Biochemist: The target is the histidine kinase domain of the Staphylococcus aureus heme sensor protein HssS: NVSHEIKTPLTHIHHLLSELQQTSDNTLRQQYINDIYTITTQLSGLTTELLLLSELDNHQHLLFDDKIQVDQLIKDIIRHEQFAADEKSLIILADLESINFLGNQRLLHQALSNLLINAIKYTDVGGAIDIALQHSHNNIIFTISNDGSPISPQAEARLFERFYKVSKHDNSNGLGLAITKSIIELHHGTIQFTQSNEYVTTFTITLPNNS

The starting minibinder is: MLSPKQKEAVKEFRKKAKKRIAGGAKSIILIPFYDSEKKDYKFEARIDGEEIELEDDFDILEILNK

Here is the predicted structure of the unmutated complex.
Amino acid sequence: NVSHEIKTPLTHIHHLLSELQQTSDNTLRQQYINDIYTITTQLSGLTTELLLLSELDNHQHLLFDDKIQVDQLIKDIIRHEQFAADEKSLIILADLESINFLGNQRLLHQALSNLLINAIKYTDVGGAIDIALQHSHNNIIFTISNDGSPISPQAEARLFERFYKVSKHDNSNGLGLAITKSIIELHHGTIQFTQSNEYVTTFTITLPNNS
Amino acid sequence: MLSPKQKEAVKEFRKKAKKRIAGGAKSIILIPFYDSEKKDYKFEARIDGEEIELEDDFDILEILNK
Repeated sequence: NVSHEIKTPLTHIHHLLSELQQTSDNTLRQQYINDIYTITTQLSGLTTELLLLSELDNHQHLLFDDKIQVDQLIKDIIRHEQFAADEKSLIILADLESINFLGNQRLLHQALSNLLINAIKYTDVGGAIDIALQHSHNNIIFTISNDGSPISPQAEARLFERFYKVSKHDNSNGLGLAITKSIIELHHGTIQFTQSNEYVTTFTITLPNNS
Repeated sequence: MLSPKQKEAVKEFRKKAKKRIAGGAKSIILIPFYDSEKKDYKFEARIDGEEIELEDDFDILEILNK
């Protein structure tokens, strides 16, 4: 499966390079060059995600002893996505309690970033993303909700599978939610997907209050 | 945790923010956070990527008027 996921884009690049060598139309040549850039960027991302999955699968070397200010982590993640928010004319509202959590900061950053990137991708242009971080009894609850088209029950059942894509035109490698789930489970938490209305989707992370 | 009055202000902020986006703004980000020194909530706001300077006791709805 991994071998196939690497070979397909490499075969596509080879085809585009062959077409580029045979084409003198400058507009078409530029389109091929742009496509090659897109595919190589995707392949680089895939490699990074595969290395992370290998690390998560062999987690004996991971330490979960960072004192993480989760509210500040989320603020930094939102700030990093400013360009993406601008491109889609998004409204982002984040209601964040001050919360500390004992875990692996690099991994938690990756998990929460994956969810925001996902929310931006599936929110309609001009739409809104609502983020909440709060205590609930012995748990920390993080939610991220976005406007957008609902996901079919079939897709909903498979969201966290490795290499699963909801749409064929999805530029991701289908690993982000699987990575997120693995990270959250290593922190002894859970992640759930829900759709409260036809057009509102929500991911909910529950972490133990361990600090 | 935001007070009921603060939560209602955020709801009104959402409505006005959608109108400003429709009018051409690139993005609007509002982040309430707890200030442990003052033991009360403060707000960070960014409009079109630029952080909005907030004064003490600032009404969050006025952010959209700047």

Structural biologist: All the structures and binding effects we discuss are computed predictions, not measurements.

Biochemist: What happens in the first round, with K26V, S27W and I31E in the binder?

Structural biologist: Predicted binding is greatly reduced. The binder's loop residues Lys26 and Ser27 originally meet target Asp86, while Ile31, on its first strand, nestles against target Ile78, Ala94 and Leu96. The variant cannot be placed reliably. A charge in that greasy patch may be costly, but the replacements aren't separated.

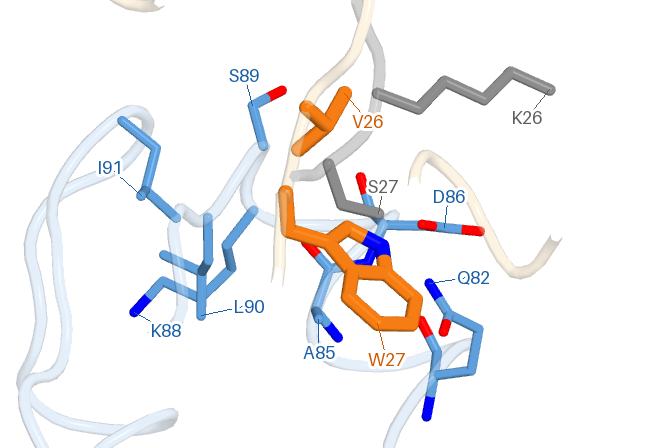
S27W and K26V are overlaid on the earlier pose near target Gln82, Ala85 and Asp86, with old side chains gray, new ones orange and target residues blue. Here and below, any dashes link polar atoms that lie close in one sampled model; the description keeps to bonds found in a majority of the models.

Biochemist: And L2F with L30K?

Structural biologist: That ranks far lower than the parent, our best design so far. Binder Leu2 only grazes target Asp95, but Leu30 pairs its backbone with target Ile92 and Ala94 and rests against Leu93. No dependable complex emerges, perhaps because lysine suits that nonpolar neighbor poorly.

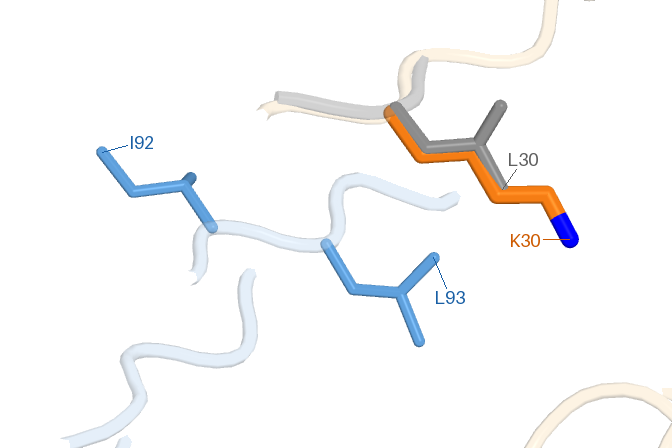
L30K is shown beside target Ile92 and Leu93.

Biochemist: What about L30I alone?

Structural biologist: Computed binding goes down, and the binder's placement becomes uncertain. Isoleucine is still hydrophobic but branches nearer the backbone, so shape probably matters beside target Leu93.

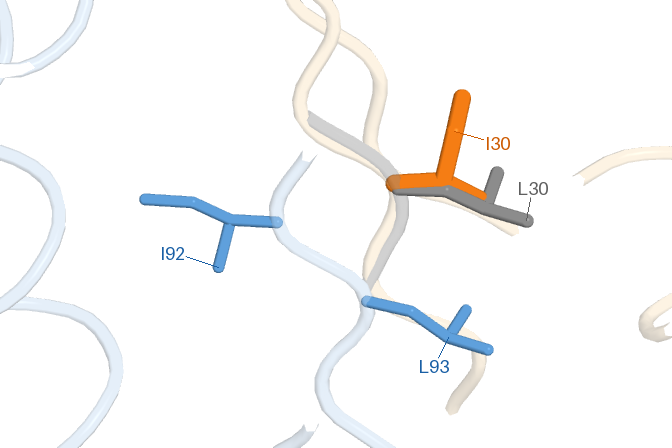
L30I appears with target Ile92 and Leu93.

Biochemist: How does Y34I fare?

Structural biologist: Predicted binding is essentially unchanged, so the parent stays. Tyr34, on the binder's first strand, has no consistent target contact, and isoleucine merely brushes target Leu96.

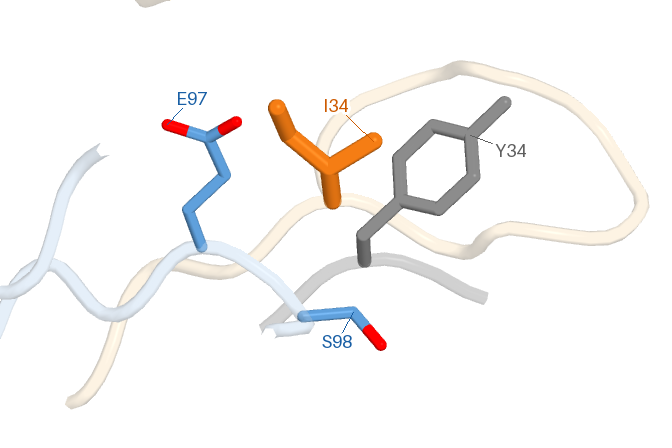
Y34I is drawn near target Glu97 and Ser98.

Biochemist: And Y41I?

Structural biologist: It ranks about level and isn't kept. Tyr41, on the binder's second strand, skims target Asp95, and isoleucine gives up that marginal contact at no evident cost.

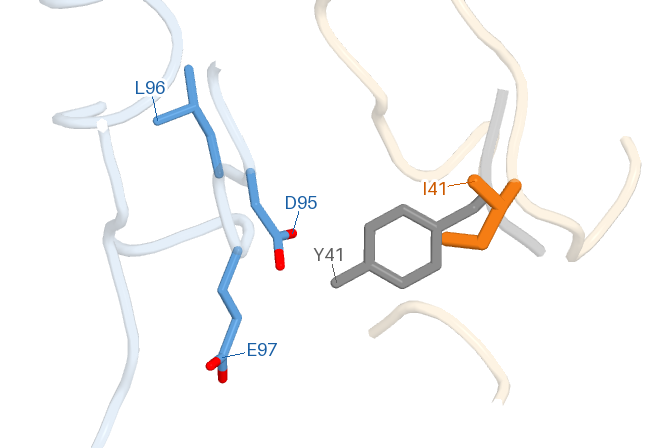
Y41I is shown with target Asp95, Leu96 and Glu97.

Biochemist: What comes of F13E, I28Q and R46K?

Structural biologist: The combination is computed to be strongly unfavorable. In the parent, helix residue Phe13 covers target Leu93, Ile28 pairs with the backbone of target Leu90 and Ile92, and Arg46 hydrogen-bonds to target Gln82. The variant has no reliable placement. Losing two hydrophobic side chains is a plausible cause.

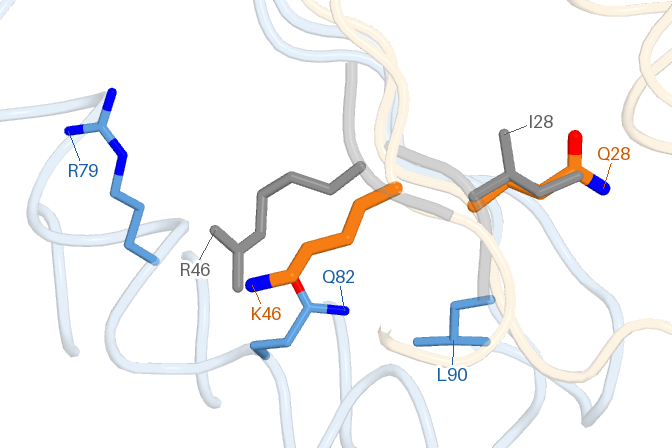
I28Q and R46K appear with target Arg79, Gln82 and Leu90.

Biochemist: What does S27F do?

Structural biologist: Computed binding goes down sharply. Binder Ser27 hydrogen-bonds to target Gln82 and Asp86 and lies against Ala85. A phenyl ring cannot make those bonds and probably crowds the site, though its position is unresolved.

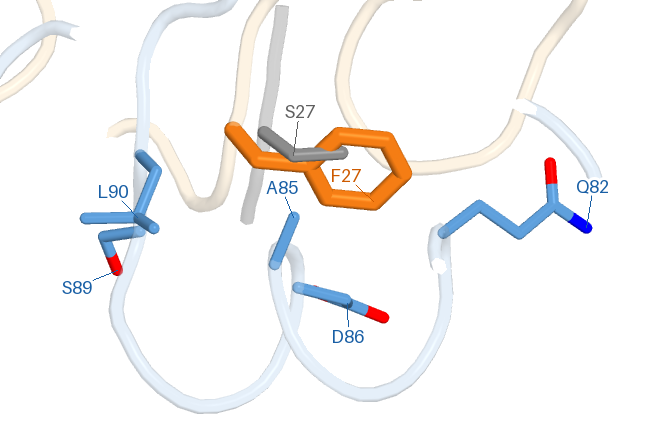
S27F is drawn among target Gln82, Ala85 and Asp86.

Biochemist: And A17M?

Structural biologist: It ranks far lower, with no trustworthy docking. Ala17 on the binder's helix sits against target Ile91, and I suspect a longer side chain has no room there.

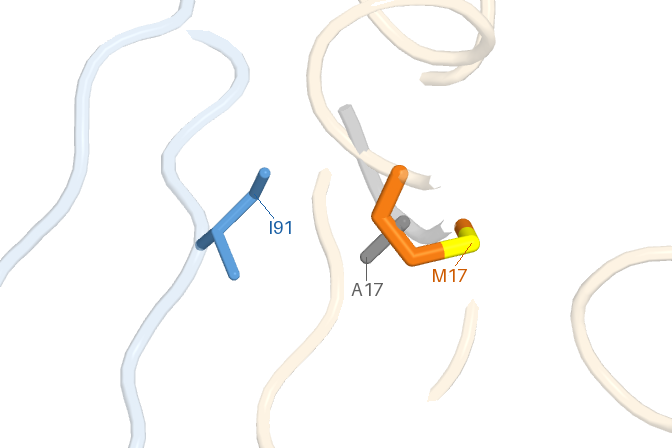
A17M is shown beside target Ile91.

Biochemist: Suppose A17M comes with L30I and E44D?

Structural biologist: Predicted binding is reduced, and the arrangement is again uncertain. Besides altering contacts with target Ile91 and Leu93, this shortens binder Glu44, which forms salt bridges with target Lys75 and Arg79. The contacts don't explain why the drop is smaller than with A17M alone.

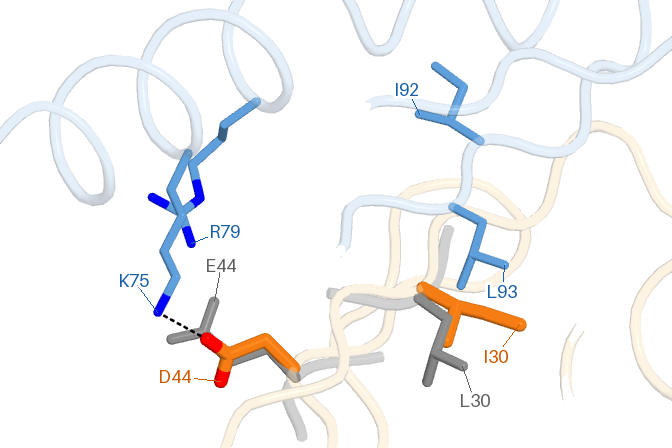
L30I and E44D appear with target Lys75, Arg79, Ile92 and Leu93.

Biochemist: How about L2K, I29Y and L30I?

Structural biologist: Computed binding goes down steeply. The parent's Ile29 lies against target Ile78 and Ile92, whereas its Leu2 is peripheral. The new contacts can't be assigned, and since L30I is already unfavorable alone, we can't single out the tyrosine.

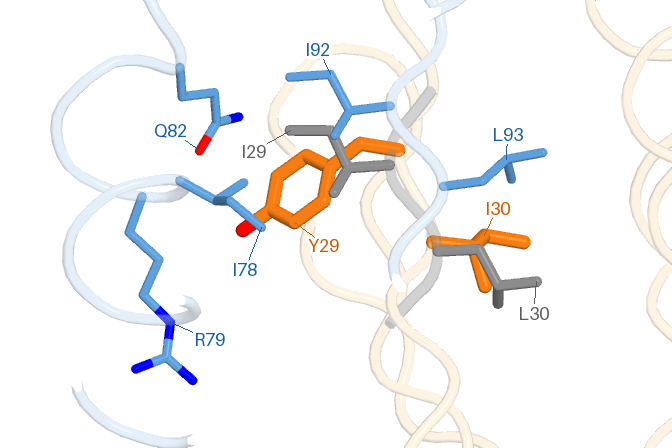
I29Y and L30I are drawn with target Ile78, Gln82, Ile92 and Leu93.

Biochemist: And I29M by itself?

Structural biologist: That ranks lower, without a well-defined complex. Flexible methionine may fill the space by target Ile78 and Ile92 less firmly than isoleucine does.

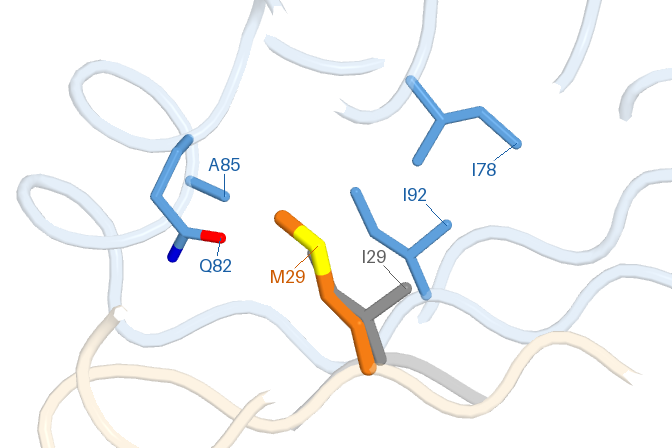
I29M is shown near target Ile78, Gln82 and Ile92.

Biochemist: What about A17W, S27F and I31L?

Structural biologist: Predicted binding is much reduced, and no placement is convincing. Small binder residues facing target Ile91 and Asp86 become bulky rings. S27F alone is enough for a large loss, so this says little about leucine at position 31. The starting design remains the parent.

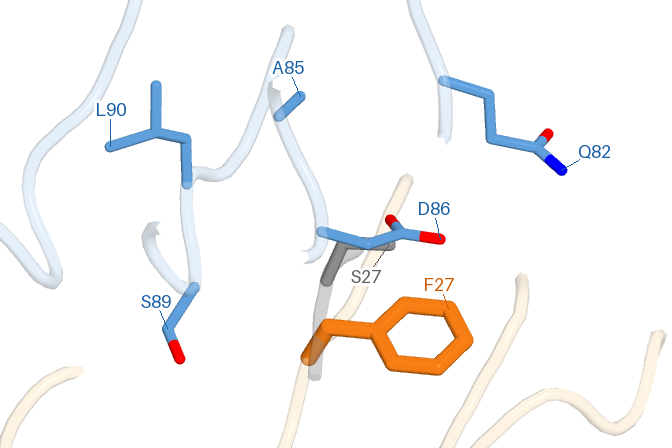
S27F appears beside target Gln82, Ala85 and Asp86.

Biochemist: What do K18E and P32A give?

Structural biologist: Computed binding goes up sharply, making this the new parent. Binder Pro32 leans on target Asp95, whereas Ala32 forms backbone hydrogen bonds with target Ala94 and Leu96, and binder Tyr34 also pairs with that leucine. Proline lacks an amide hydrogen, so replacing it plausibly lets the strand pairing extend. On the binder's helix, Glu18 retains contact with target Ile91 but loses lysine's salt bridge to Asp147. Neither replacement is tested alone.

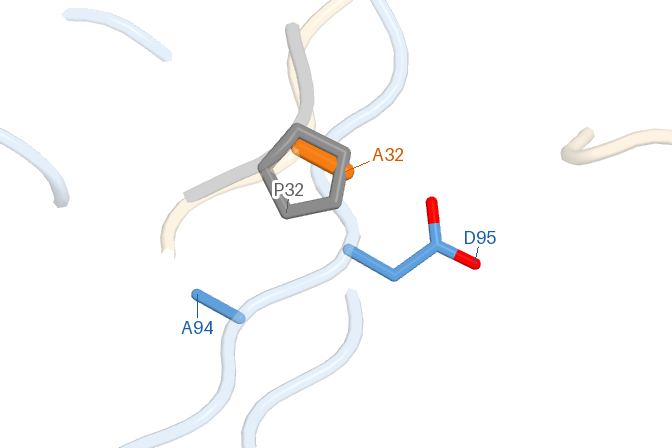
P32A is drawn with target Ala94 and Asp95.

Biochemist: How do K26S and S27N fare?

Structural biologist: They rank far lower than the new parent. Binder Ser26 keeps a backbone bond to target Ser89 but loses lysine's contact with Asp86. Binder Asn27 still bonds to that aspartate, yet loses target Gln82 and Ala85. Even polar substitutes seem to disturb this loop's fit.

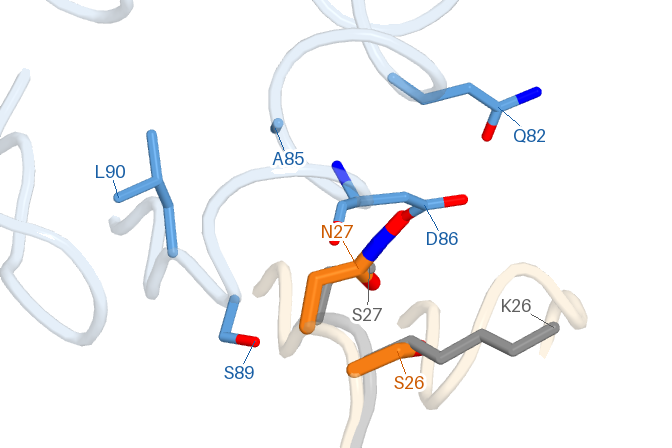
S27N and K26S are shown with target Gln82, Asp86 and Ser89.

Biochemist: And F33N?

Structural biologist: Predicted binding is improved, and the replacement is carried forward. Phe33, on the binder's first strand, only brushes target Lys75 and Leu96. Asparagine hydrogen-bonds to target Asp71, Gln72 and Lys75, and to the backbone of Leu96. An amide that both donates and accepts hydrogen bonds appears well matched to this polar patch.

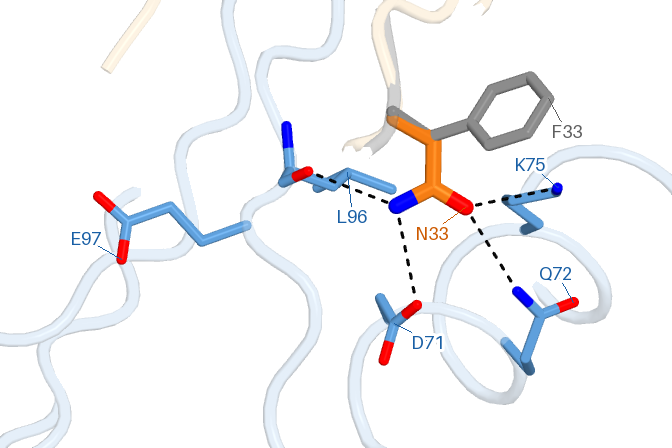
F33N appears among target Asp71, Gln72, Lys75 and Leu96.

Biochemist: What happens with L30Y and N33Y?

Structural biologist: The pair is computed to be strongly unfavorable. Binder Tyr30 preserves leucine's backbone pairing and its contact with target Leu93. Binder Tyr33 bonds to target Lys75 and lies against Leu96, but loses the bonds to Asp71, Gln72 and the Leu96 backbone. That may explain the drop, though L30Y could contribute.

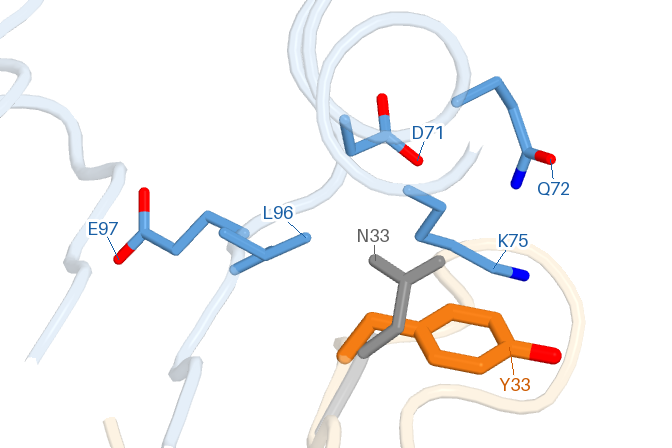
N33Y is drawn with target Asp71, Gln72, Lys75 and Leu96.

Biochemist: And E18D, Y34N and D48L?

Structural biologist: Computed binding goes down a long way, so the parent stays. The shorter binder Asp18 no longer reaches target Ile91, and loop residue Leu48 drops faint contacts with target Gln82 and Asp86. Binder Asn34 retains tyrosine's contacts with target Leu96 and Glu97. Elsewhere, binder Ser27 gains a backbone bond to target Asp86, but Ser27, Ile31 and Asn33 lose target Gln82, Ile78 and Gln72, respectively, suggesting a wider loosening.

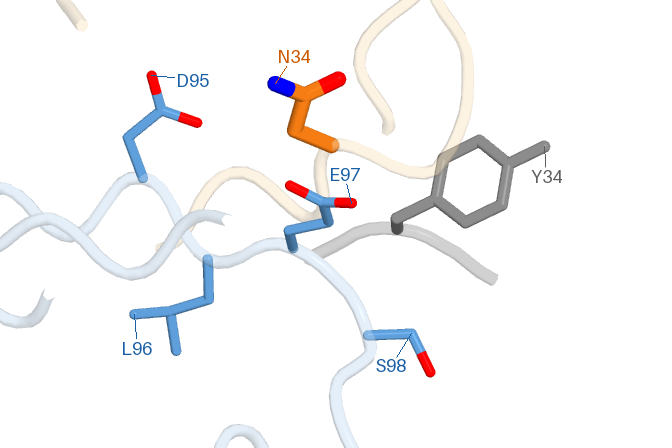
Y34N is shown beside target Leu96 and Glu97.

Biochemist: What about I29Y, R46K and E51I?

Structural biologist: This ranks higher and becomes the parent. Binder Tyr29 keeps isoleucine's contacts with target Ile78 and Ile92 and adds Gln82. Binder Lys46 still bonds to that glutamine, but trades arginine's closeness to the like-charged target Arg79 for a salt bridge with Asp86. Binder Ile51 loses glutamate's slight touch on target Arg79.

Binder Ser27 also gains contacts with target Asp86 and Leu90, while binder Leu30 loses target Leu93 and binder Glu44 loses target Lys75. Better packing and charge matching may outweigh those losses. I29Y and R46K both appear in lower-ranking combinations earlier, so context probably matters, and no single replacement earns the credit.

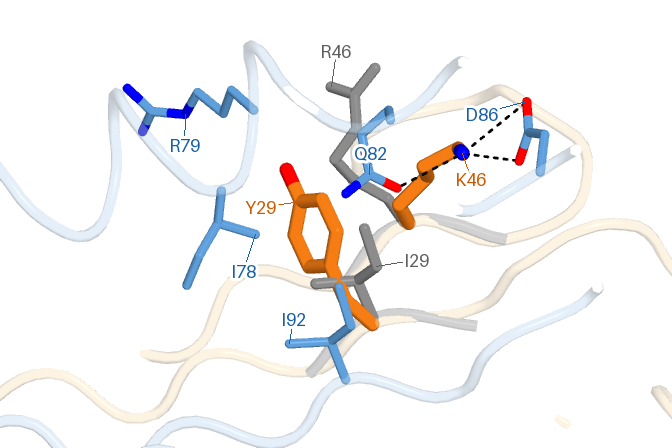
I29Y and R46K appear with target Ile78, Arg79, Gln82, Asp86 and Ile92.

Biochemist: Which design ranks highest overall?

Structural biologist: That one, carrying K18E, I29Y, P32A, F33N, R46K and E51I. Its predicted binding is greatly improved over the start, and its interface is modelled with confidence.

Its sequence is: MLSPKQKEAVKEFRKKAEKRIAGGAKSIYLIANYDSEKKDYKFEAKIDGEIIELEDDFDILEILNK

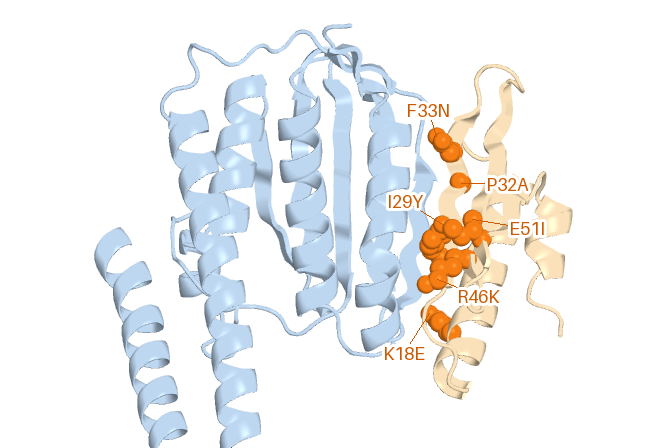
The whole final complex shows the target in pale blue and the binder in pale orange, with side chains that differ from the start as orange spheres.

Biochemist: So what does this target want from a binder?

Structural biologist: The predictions favor a binder strand whose residues 28, 30, 32 and 34 pair with the target backbone from Leu90 to Leu96, with alanine rather than proline at 32. Along that strand, they favor leucine at 30, and Tyr29 and Ile31 covering the hydrophobic surface around target Ile78. From the binder's helix, Phe13, a small Ala17 and Ile21 cover target Leu93 and Ile91.

Polar contacts surround this core. Binder Ser27 bonds to target Gln82 and Asp86, and binder Asn33 to target Asp71, Gln72 and Lys75. Binder Arg14, Glu44 and Lys46 complement target Asp130, Arg79 and Asp86, respectively.

The predictions disfavor bulk at binder positions 17 and 27, methionine at 29 and isoleucine at 30. On evidence from combined replacements only, they also discourage charges at 13, 30 and 31 and tyrosine at 33. The side chains at 34 and 41 look more forgiving, at least in the starting design.